# Mutational analysis of a minibinder against ribosomal protein bS6

The binder covers a β-sheet face of cyanobacterial small ribosomal subunit protein bS6. Methionine, isoleucine and tyrosine side chains lie among charged residues on this face, bordered by a loop and a long, acidic C-terminal tail.

Target sequence: MTVKRLYETMYILRPDLPDQEADAAIAKYQDFLVQQEAEEITIQHRGRRRLAYDIKGHREGIYIQLNYSAIPTTIEALERSMRLADDVIRYMTIKLEPEAVEESAEDIPDAEAPIEEVDTVVE

Starting binder sequence: GIVYVELSKSIKSRILMKLFRAGVHPEPGDYVKIEGEKLDEDNTIAIVYFAKKSNLENLVTYFFRVDKKNRIKYLKAVR

In silico complex, binder last:
Amino acid sequence: MTVKRLYETMYILRPDLPDQEADAAIAKYQDFLVQQEAEEITIQHRGRRRLAYDIKGHREGIYIQLNYSAIPTTIEALERSMRLADDVIRYMTIKLEPEAVEESAEDIPDAEAPIEEVDTVVE
Amino acid sequence: GIVYVELSKSIKSRILMKLFRAGVHPEPGDYVKIEGEKLDEDNTIAIVYFAKKSNLENLVTYFFRVDKKNRIKYLKAVR
């Protein structure tokens, strides 16, 4: 049997999506993980957050966090789906080791991006 | 002098995710380098050098502390 491991995928939806389309996208990736036999799937809506840089003309995005147990081919398939989708502007997946599990569950601070302090500092 | 430390892939990934969560998301072609520098017996400073491919001369440096239990704390960013 292939051993499943814990992963976290954060993805960013375009901020101009109507709520219904954003909800549909979230459901789509949840269903995708179910179809790929991922387990222990949780979803956290991290809210609209400011981006440090424009992405495809956007200065903000809707951050969605997925935590799940899966085999590596599941991650590859999920990321391919996100790469091809018009509604996802960025995504990132990491493997969670024991020391990172609680960190993954922490509330994300409001969009106080470290980069803003550097960009706005008058030297 | 400076004592450099090799950071594990897990630590590097977690640092990049913390930046991603804060709205800093490297893309293909961007300059990214992550180094570890021993601070003391229990702590390592992880240093991330980052520049967008569209503006490679505008480097931002992010600093994190990695403790003995591999917990990661954001410290600051400087240009």

The 79-residue binder lays its first helix across the sheet. All structures and outcomes are computed rather than measured, so a candidate's rank expresses how favorably a model judges its predicted interface. Each candidate is made from, and compared with, the working design, the best so far. Target residues are identified as such; all others belong to the binder.

## 1. R21H and G23I

Helix residue Arg21 forms a salt bridge with target Glu8 and touches target Met10 and Ile108, while loop residue Gly23 shares a backbone hydrogen bond with target Ala52. With R21H and G23I, the candidate ranks far lower and cannot be placed reliably. Lost charge pairing or a crowded loop could be responsible.

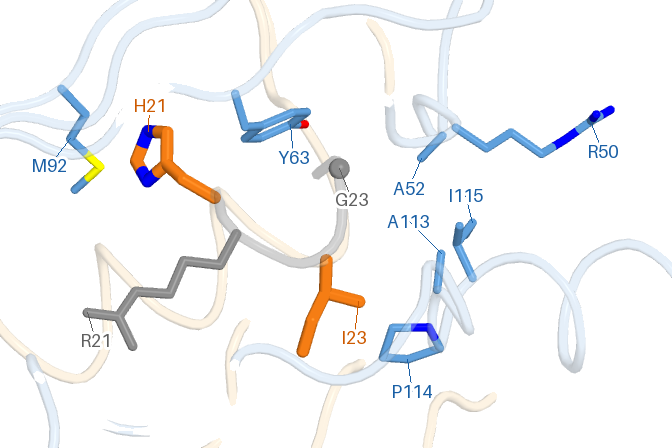
R21H and G23I overlaid on the earlier pose near target Ala52 and Tyr63, with old side chains gray, new ones orange and target residues blue. Only one of the repeated predictions is pictured each time, with dashes for its possible hydrogen bonds; only those that persist from model to model count as bonds in the text.

## 2. R14T

R14T removes a helix arginine that pairs with target Glu99 and Glu103 and rests against target Ala100. The result ranks lower. The binder shifts, and threonine only grazes target Ile94 and Ala100, suggesting that this acidic stretch favors a long, positive side chain.

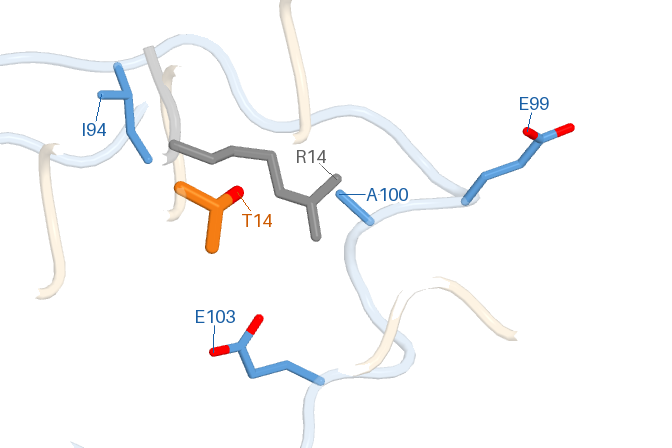
R14T beside target Glu99, Ala100 and Glu103.

## 3. A77I

Ala77, in the fourth strand, lightly contacts target Val118. A77I leaves the rank essentially unchanged and is not kept. Isoleucine merely brushes target Ile115, probably burying little extra surface.

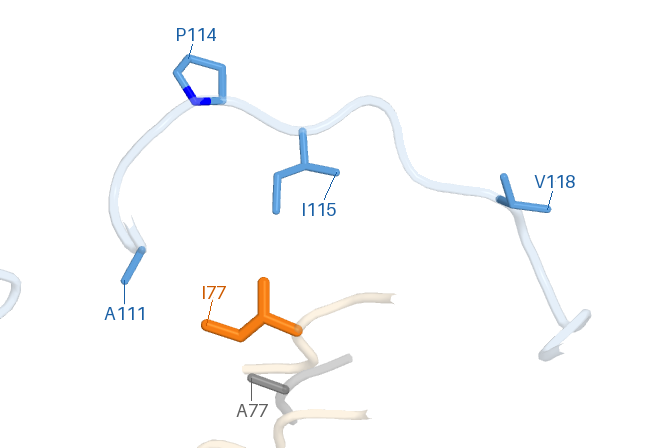
A77I near target Ile115 and Val118.

## 4. R14M and Y74A

R14M replaces the partner of target Glu99 and Glu103, and Y74A trims a fourth-strand tyrosine that grazes target Pro114. The pair ranks lower, with no dependable pose. Methionine's lack of charge is a plausible cause, although Y74A may contribute.

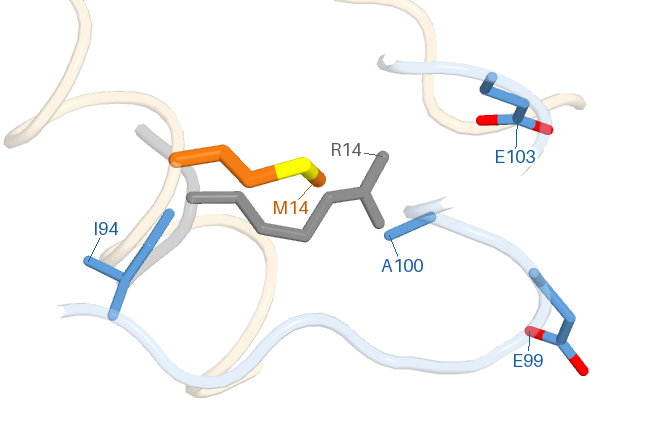
R14M beside target Glu99 and Glu103.

## 5. R21W, V24T and F50Q

R21W replaces the arginine paired with target Glu8, V24T alters a loop valine skimming target Ala52, Tyr53 and Ile115, and F50Q removes a second-strand ring lying against target Tyr53. This candidate ranks far lower. Its placement is uncertain, so the effects of lost charge and altered packing cannot be separated.

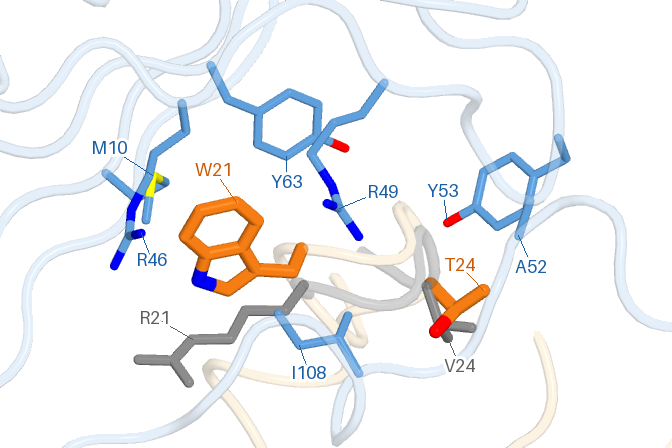
R21W and V24T near target Met10, Ala52 and Tyr53.

## 6. H25L and E27D

In the loop after the helix, His25 contacts target Leu51 and Ile55, and Glu27 pairs with target Arg90. Together, H25L and E27D rank higher and enter the working design. Leu25 packs against target Ile12 and Arg90 and makes a backbone hydrogen bond with target Tyr53, while Asp27 keeps the salt bridge. Phe20 gains a backbone hydrogen bond with target Tyr63. Leucine may suit this largely nonpolar patch better than histidine, though this candidate isolates neither mutation.

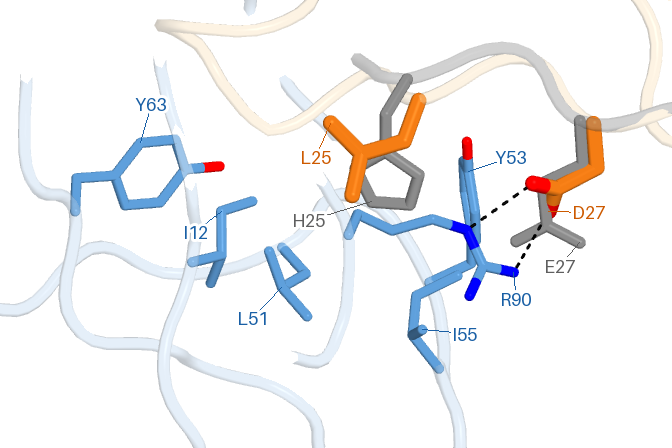
H25L and E27D near target Ile12, Tyr53 and Arg90.

## 7. K18R, A77K and R79Y

Helix residue Lys18 pairs with target Glu103, while Ala77 and terminal Arg79 brush the tail around target Val118. Combining K18R, A77K and R79Y lowers the rank. Arg18 preserves the salt bridge, but Lys77 and Tyr79 find no lasting partner and Met17 loses contact with target Glu8. These small losses may add up.

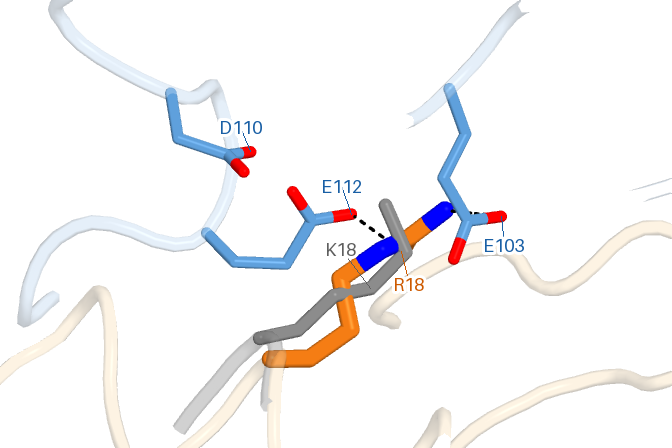
K18R near target Glu103, Asp110 and Glu112.

## 8. R21E and Y74E

Arg21 pairs with target Glu8 but also lies near positively charged target Arg46; Tyr74 grazes target Pro114 and Ile115. R21E with Y74E ranks far lower. Glu21 now pairs with target Arg46 but sits close to target Glu8, and Glu74 has no stable contact. The binder shifts, and Arg14 and Lys18 lose their bridges to target Glu103. Repulsion from the acidic surroundings probably outweighs the new pairing.

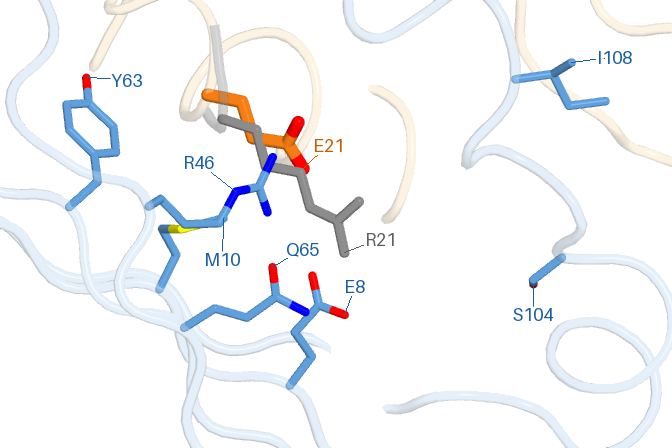
R21E near target Glu8, Met10 and Arg46.

## 9. A22R

Ala22, at the end of the helix, rests against target Pro114. A22R ranks higher and is carried forward. Arginine contacts target Pro109, and Lys18 adds packing against target Glu103. No new salt bridge appears, but general attraction to the acidic tail may help.

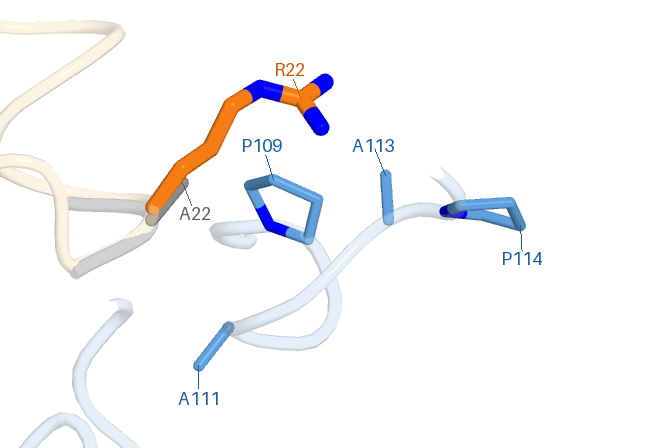
A22R near target Pro109 and Pro114.

## 10. S13A

S13A removes the hydroxyl from a helix serine lying against target Ile94. The candidate ranks about level, so serine stays. Alanine makes the same contact, implying that the hydroxyl adds little.

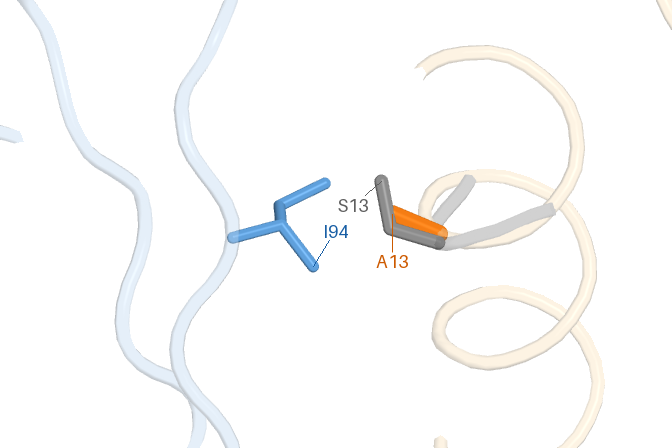
S13A beside target Ile94.

## 11. M17L

From the middle of the helix, Met17 reaches target Glu8, Met10, Met92 and Ile94. M17L ranks far lower. Leucine retains only target Met92 and Ile94, and a new bridge from Lys18 to target Glu106 does not compensate. Spanning the sheet seems to require methionine's longer, unbranched chain.

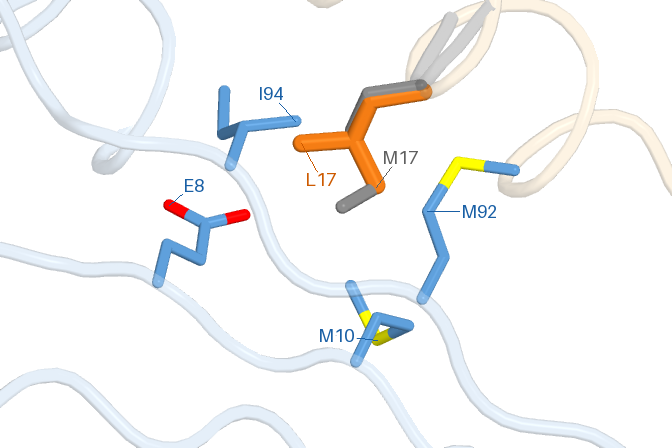
M17L near target Glu8, Met10, Met92 and Ile94.

## 12. G23L

G23L adds a side chain where the loop backbone hydrogen-bonds to target Ala52 and Tyr63. The candidate ranks far lower, and no reliable pose emerges. Glycine probably permits a close approach or backbone turn that bulky residues cannot, which would also fit the earlier candidate containing G23I.

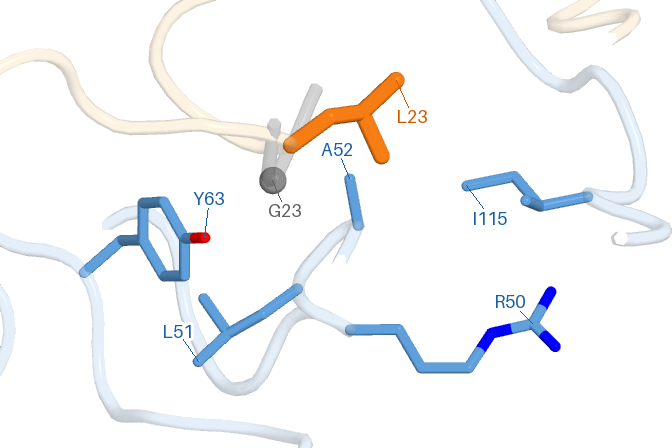
G23L near target Ala52 and Tyr63.

## 13. S13E and L25H

Ser13 touches target Ile94, while Leu25 contacts target Ile12, Ile55 and Arg90 and hydrogen-bonds to target Tyr53. Introducing S13E and L25H gives a lower rank. Glu13 only skims the target; His25 still packs, but loses target Arg90 and the bond to target Tyr53. Gly23 also loses its bond to target Tyr63. Either polar replacement could be responsible.

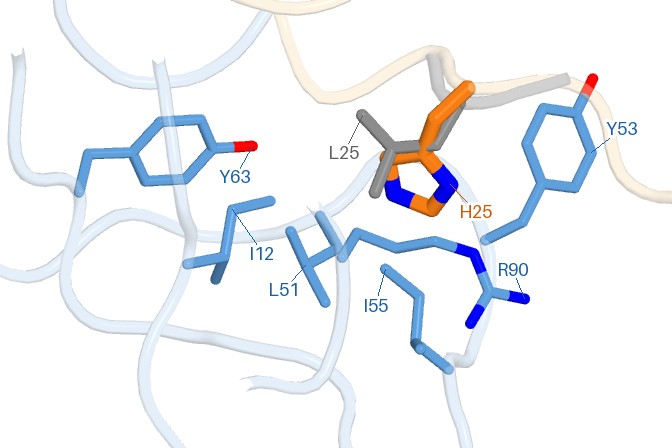
L25H near target Ile12, Leu51 and Ile55.

## 14. K52R

Loop residue Lys52 leans on target Tyr53. K52R makes no appreciable difference to the rank and is set aside. Arginine keeps the contact, so either long side chain appears adequate.

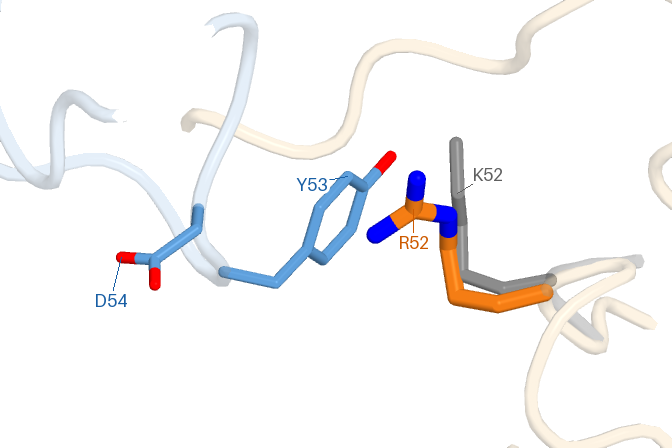
K52R beside target Tyr53 and Asp54.

## 15. S13A, P26F and K52R

S13A and K52R revisit the contacts with target Ile94 and Tyr53, while P26F replaces a loop proline that grazes target Tyr53. The combination ranks higher and becomes the working design. Ala13 and Arg52 keep those contacts, Phe26 reaches target Met92, and Arg21 gains a hydrogen bond to target Gln65. Since the other mutations are neutral alone, aromatic packing by Phe26 is the likeliest explanation, though P26F is not tested separately.

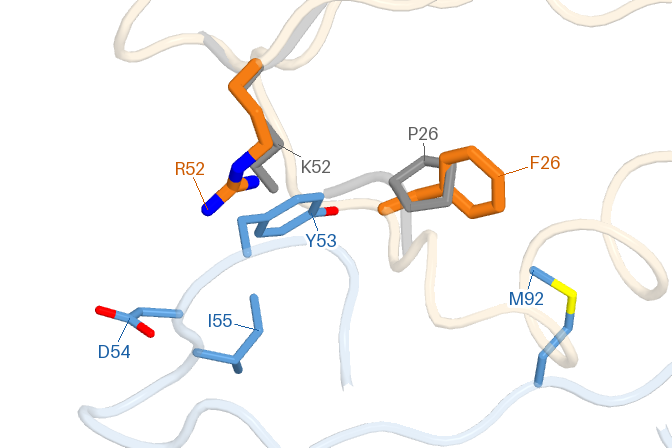
K52R and P26F near target Tyr53 and Met92.

## 16. L25H

Leu25 now packs against target Ile12, Leu51 and Arg90. On its own, L25H ranks lower. Histidine exchanges target Ile12 and Leu51 for packing against target Tyr53 and Ile55, while Phe20 and Gly23 lose their backbone bonds with target Tyr63. Leucine apparently helps seat this whole segment.

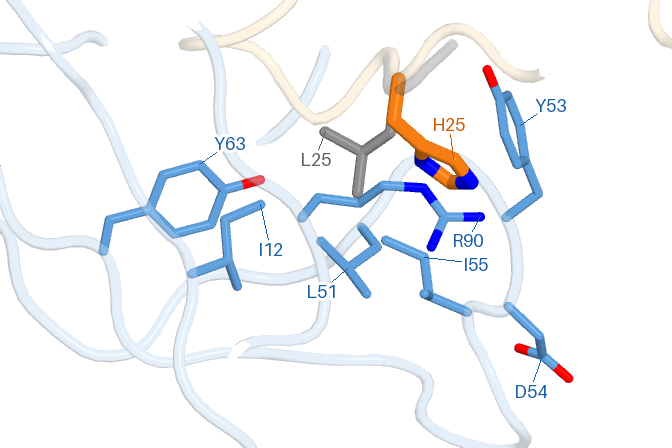
L25H near target Ile12, Tyr53 and Tyr63.

## 17. L25H and D67T

L25H again replaces the leucine against target Ile12, Leu51 and Arg90, joined by D67T at a third-strand position without persistent target contact. This pair ranks lower. His25 packs as in the previous candidate and Thr67 remains unengaged, pointing to the loss of leucine.

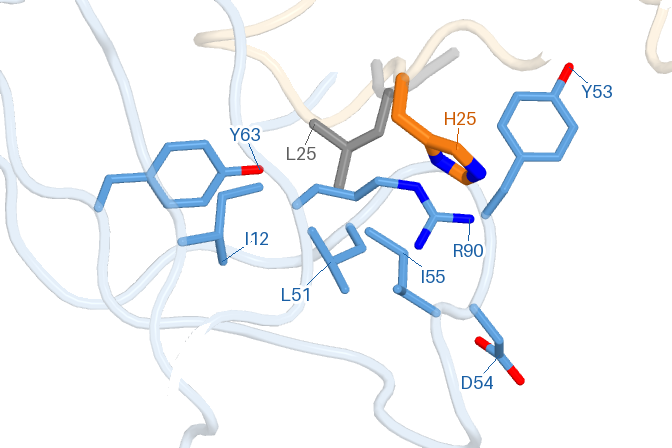
L25H near target Tyr53, Ile55 and Arg90.

## 18. R14A, F20V and L25V

Helix residue Phe20 nestles among target Met10, Ile12, Tyr63, Arg90, Tyr91 and Met92. Leu25 shares part of this patch, and Arg14 pairs with target Glu103. Shortening them through R14A, F20V and L25V yields a far lower rank and no trustworthy pose. The valines may leave the patch underfilled while alanine forfeits the salt bridge, but their separate costs are unknown.

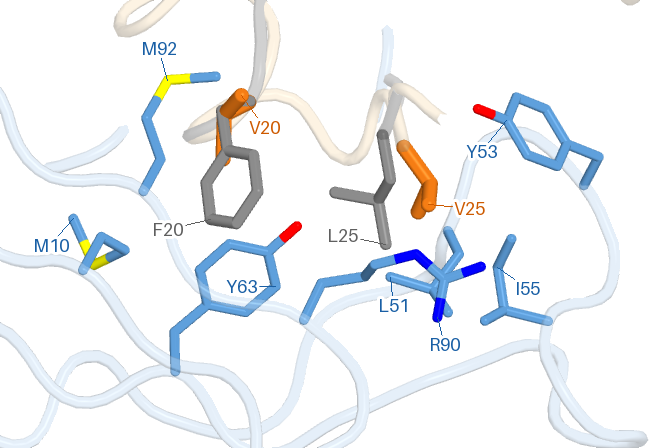
F20V and L25V overlaid on the earlier pose near target Met10, Tyr63 and Met92.

## 19. R22F

Arg22 now only brushes target Arg50, Tyr63 and Glu112. R22F ranks lower. Phenylalanine packs against target Pro114, but Arg21 loses hydrogen bonds to target Gln65 and the backbone of target Ser104. As arginine also outranks alanine here, charge may matter more than packing.

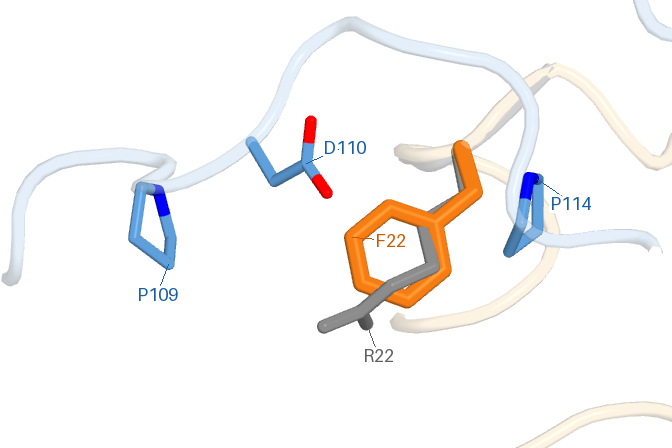
R22F near target Pro109, Asp110 and Pro114.

## The final design and the target's preferences

The best design is candidate 15, carrying S13A, A22R, H25L, P26F, E27D and K52R. It ranks far higher than the start, and its interface is predicted with confidence.

Final binder sequence: GIVYVELSKSIKARILMKLFRRGVLFDPGDYVKIEGEKLDEDNTIAIVYFARKSNLENLVTYFFRVDKKNRIKYLKAVR

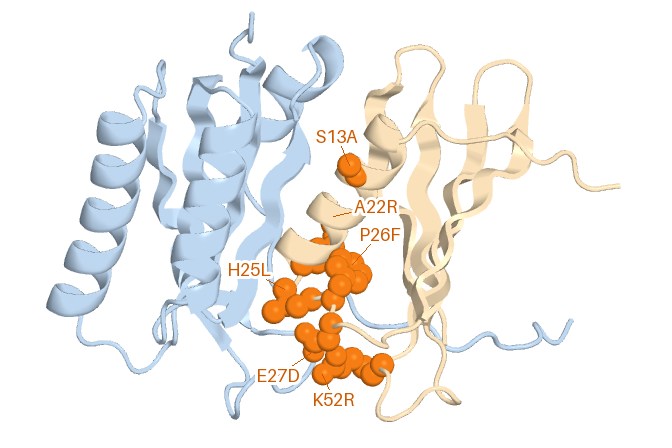
The final complex, with the target pale blue, the binder pale orange and side chains that differ from the start as orange spheres.

The predictions favor a nonpolar core against the target's sheet: flexible methionine at binder position 17, leucine at 25, and probably aromatic rings at 20 and 26. Glycine at 23 appears to let the backbone bond to the target's loop. Around this core, they favor positive side chains at 14, 21 and 22, with Lys18 facing target Glu103 and an acid at 27 facing target Arg90. Positions 13, 52 and 77 tolerate modest changes. For predicted binding, the changes to avoid are bulk at 23, leucine at 17, histidine at 25 and loss of positive charge near the target's acidic residues.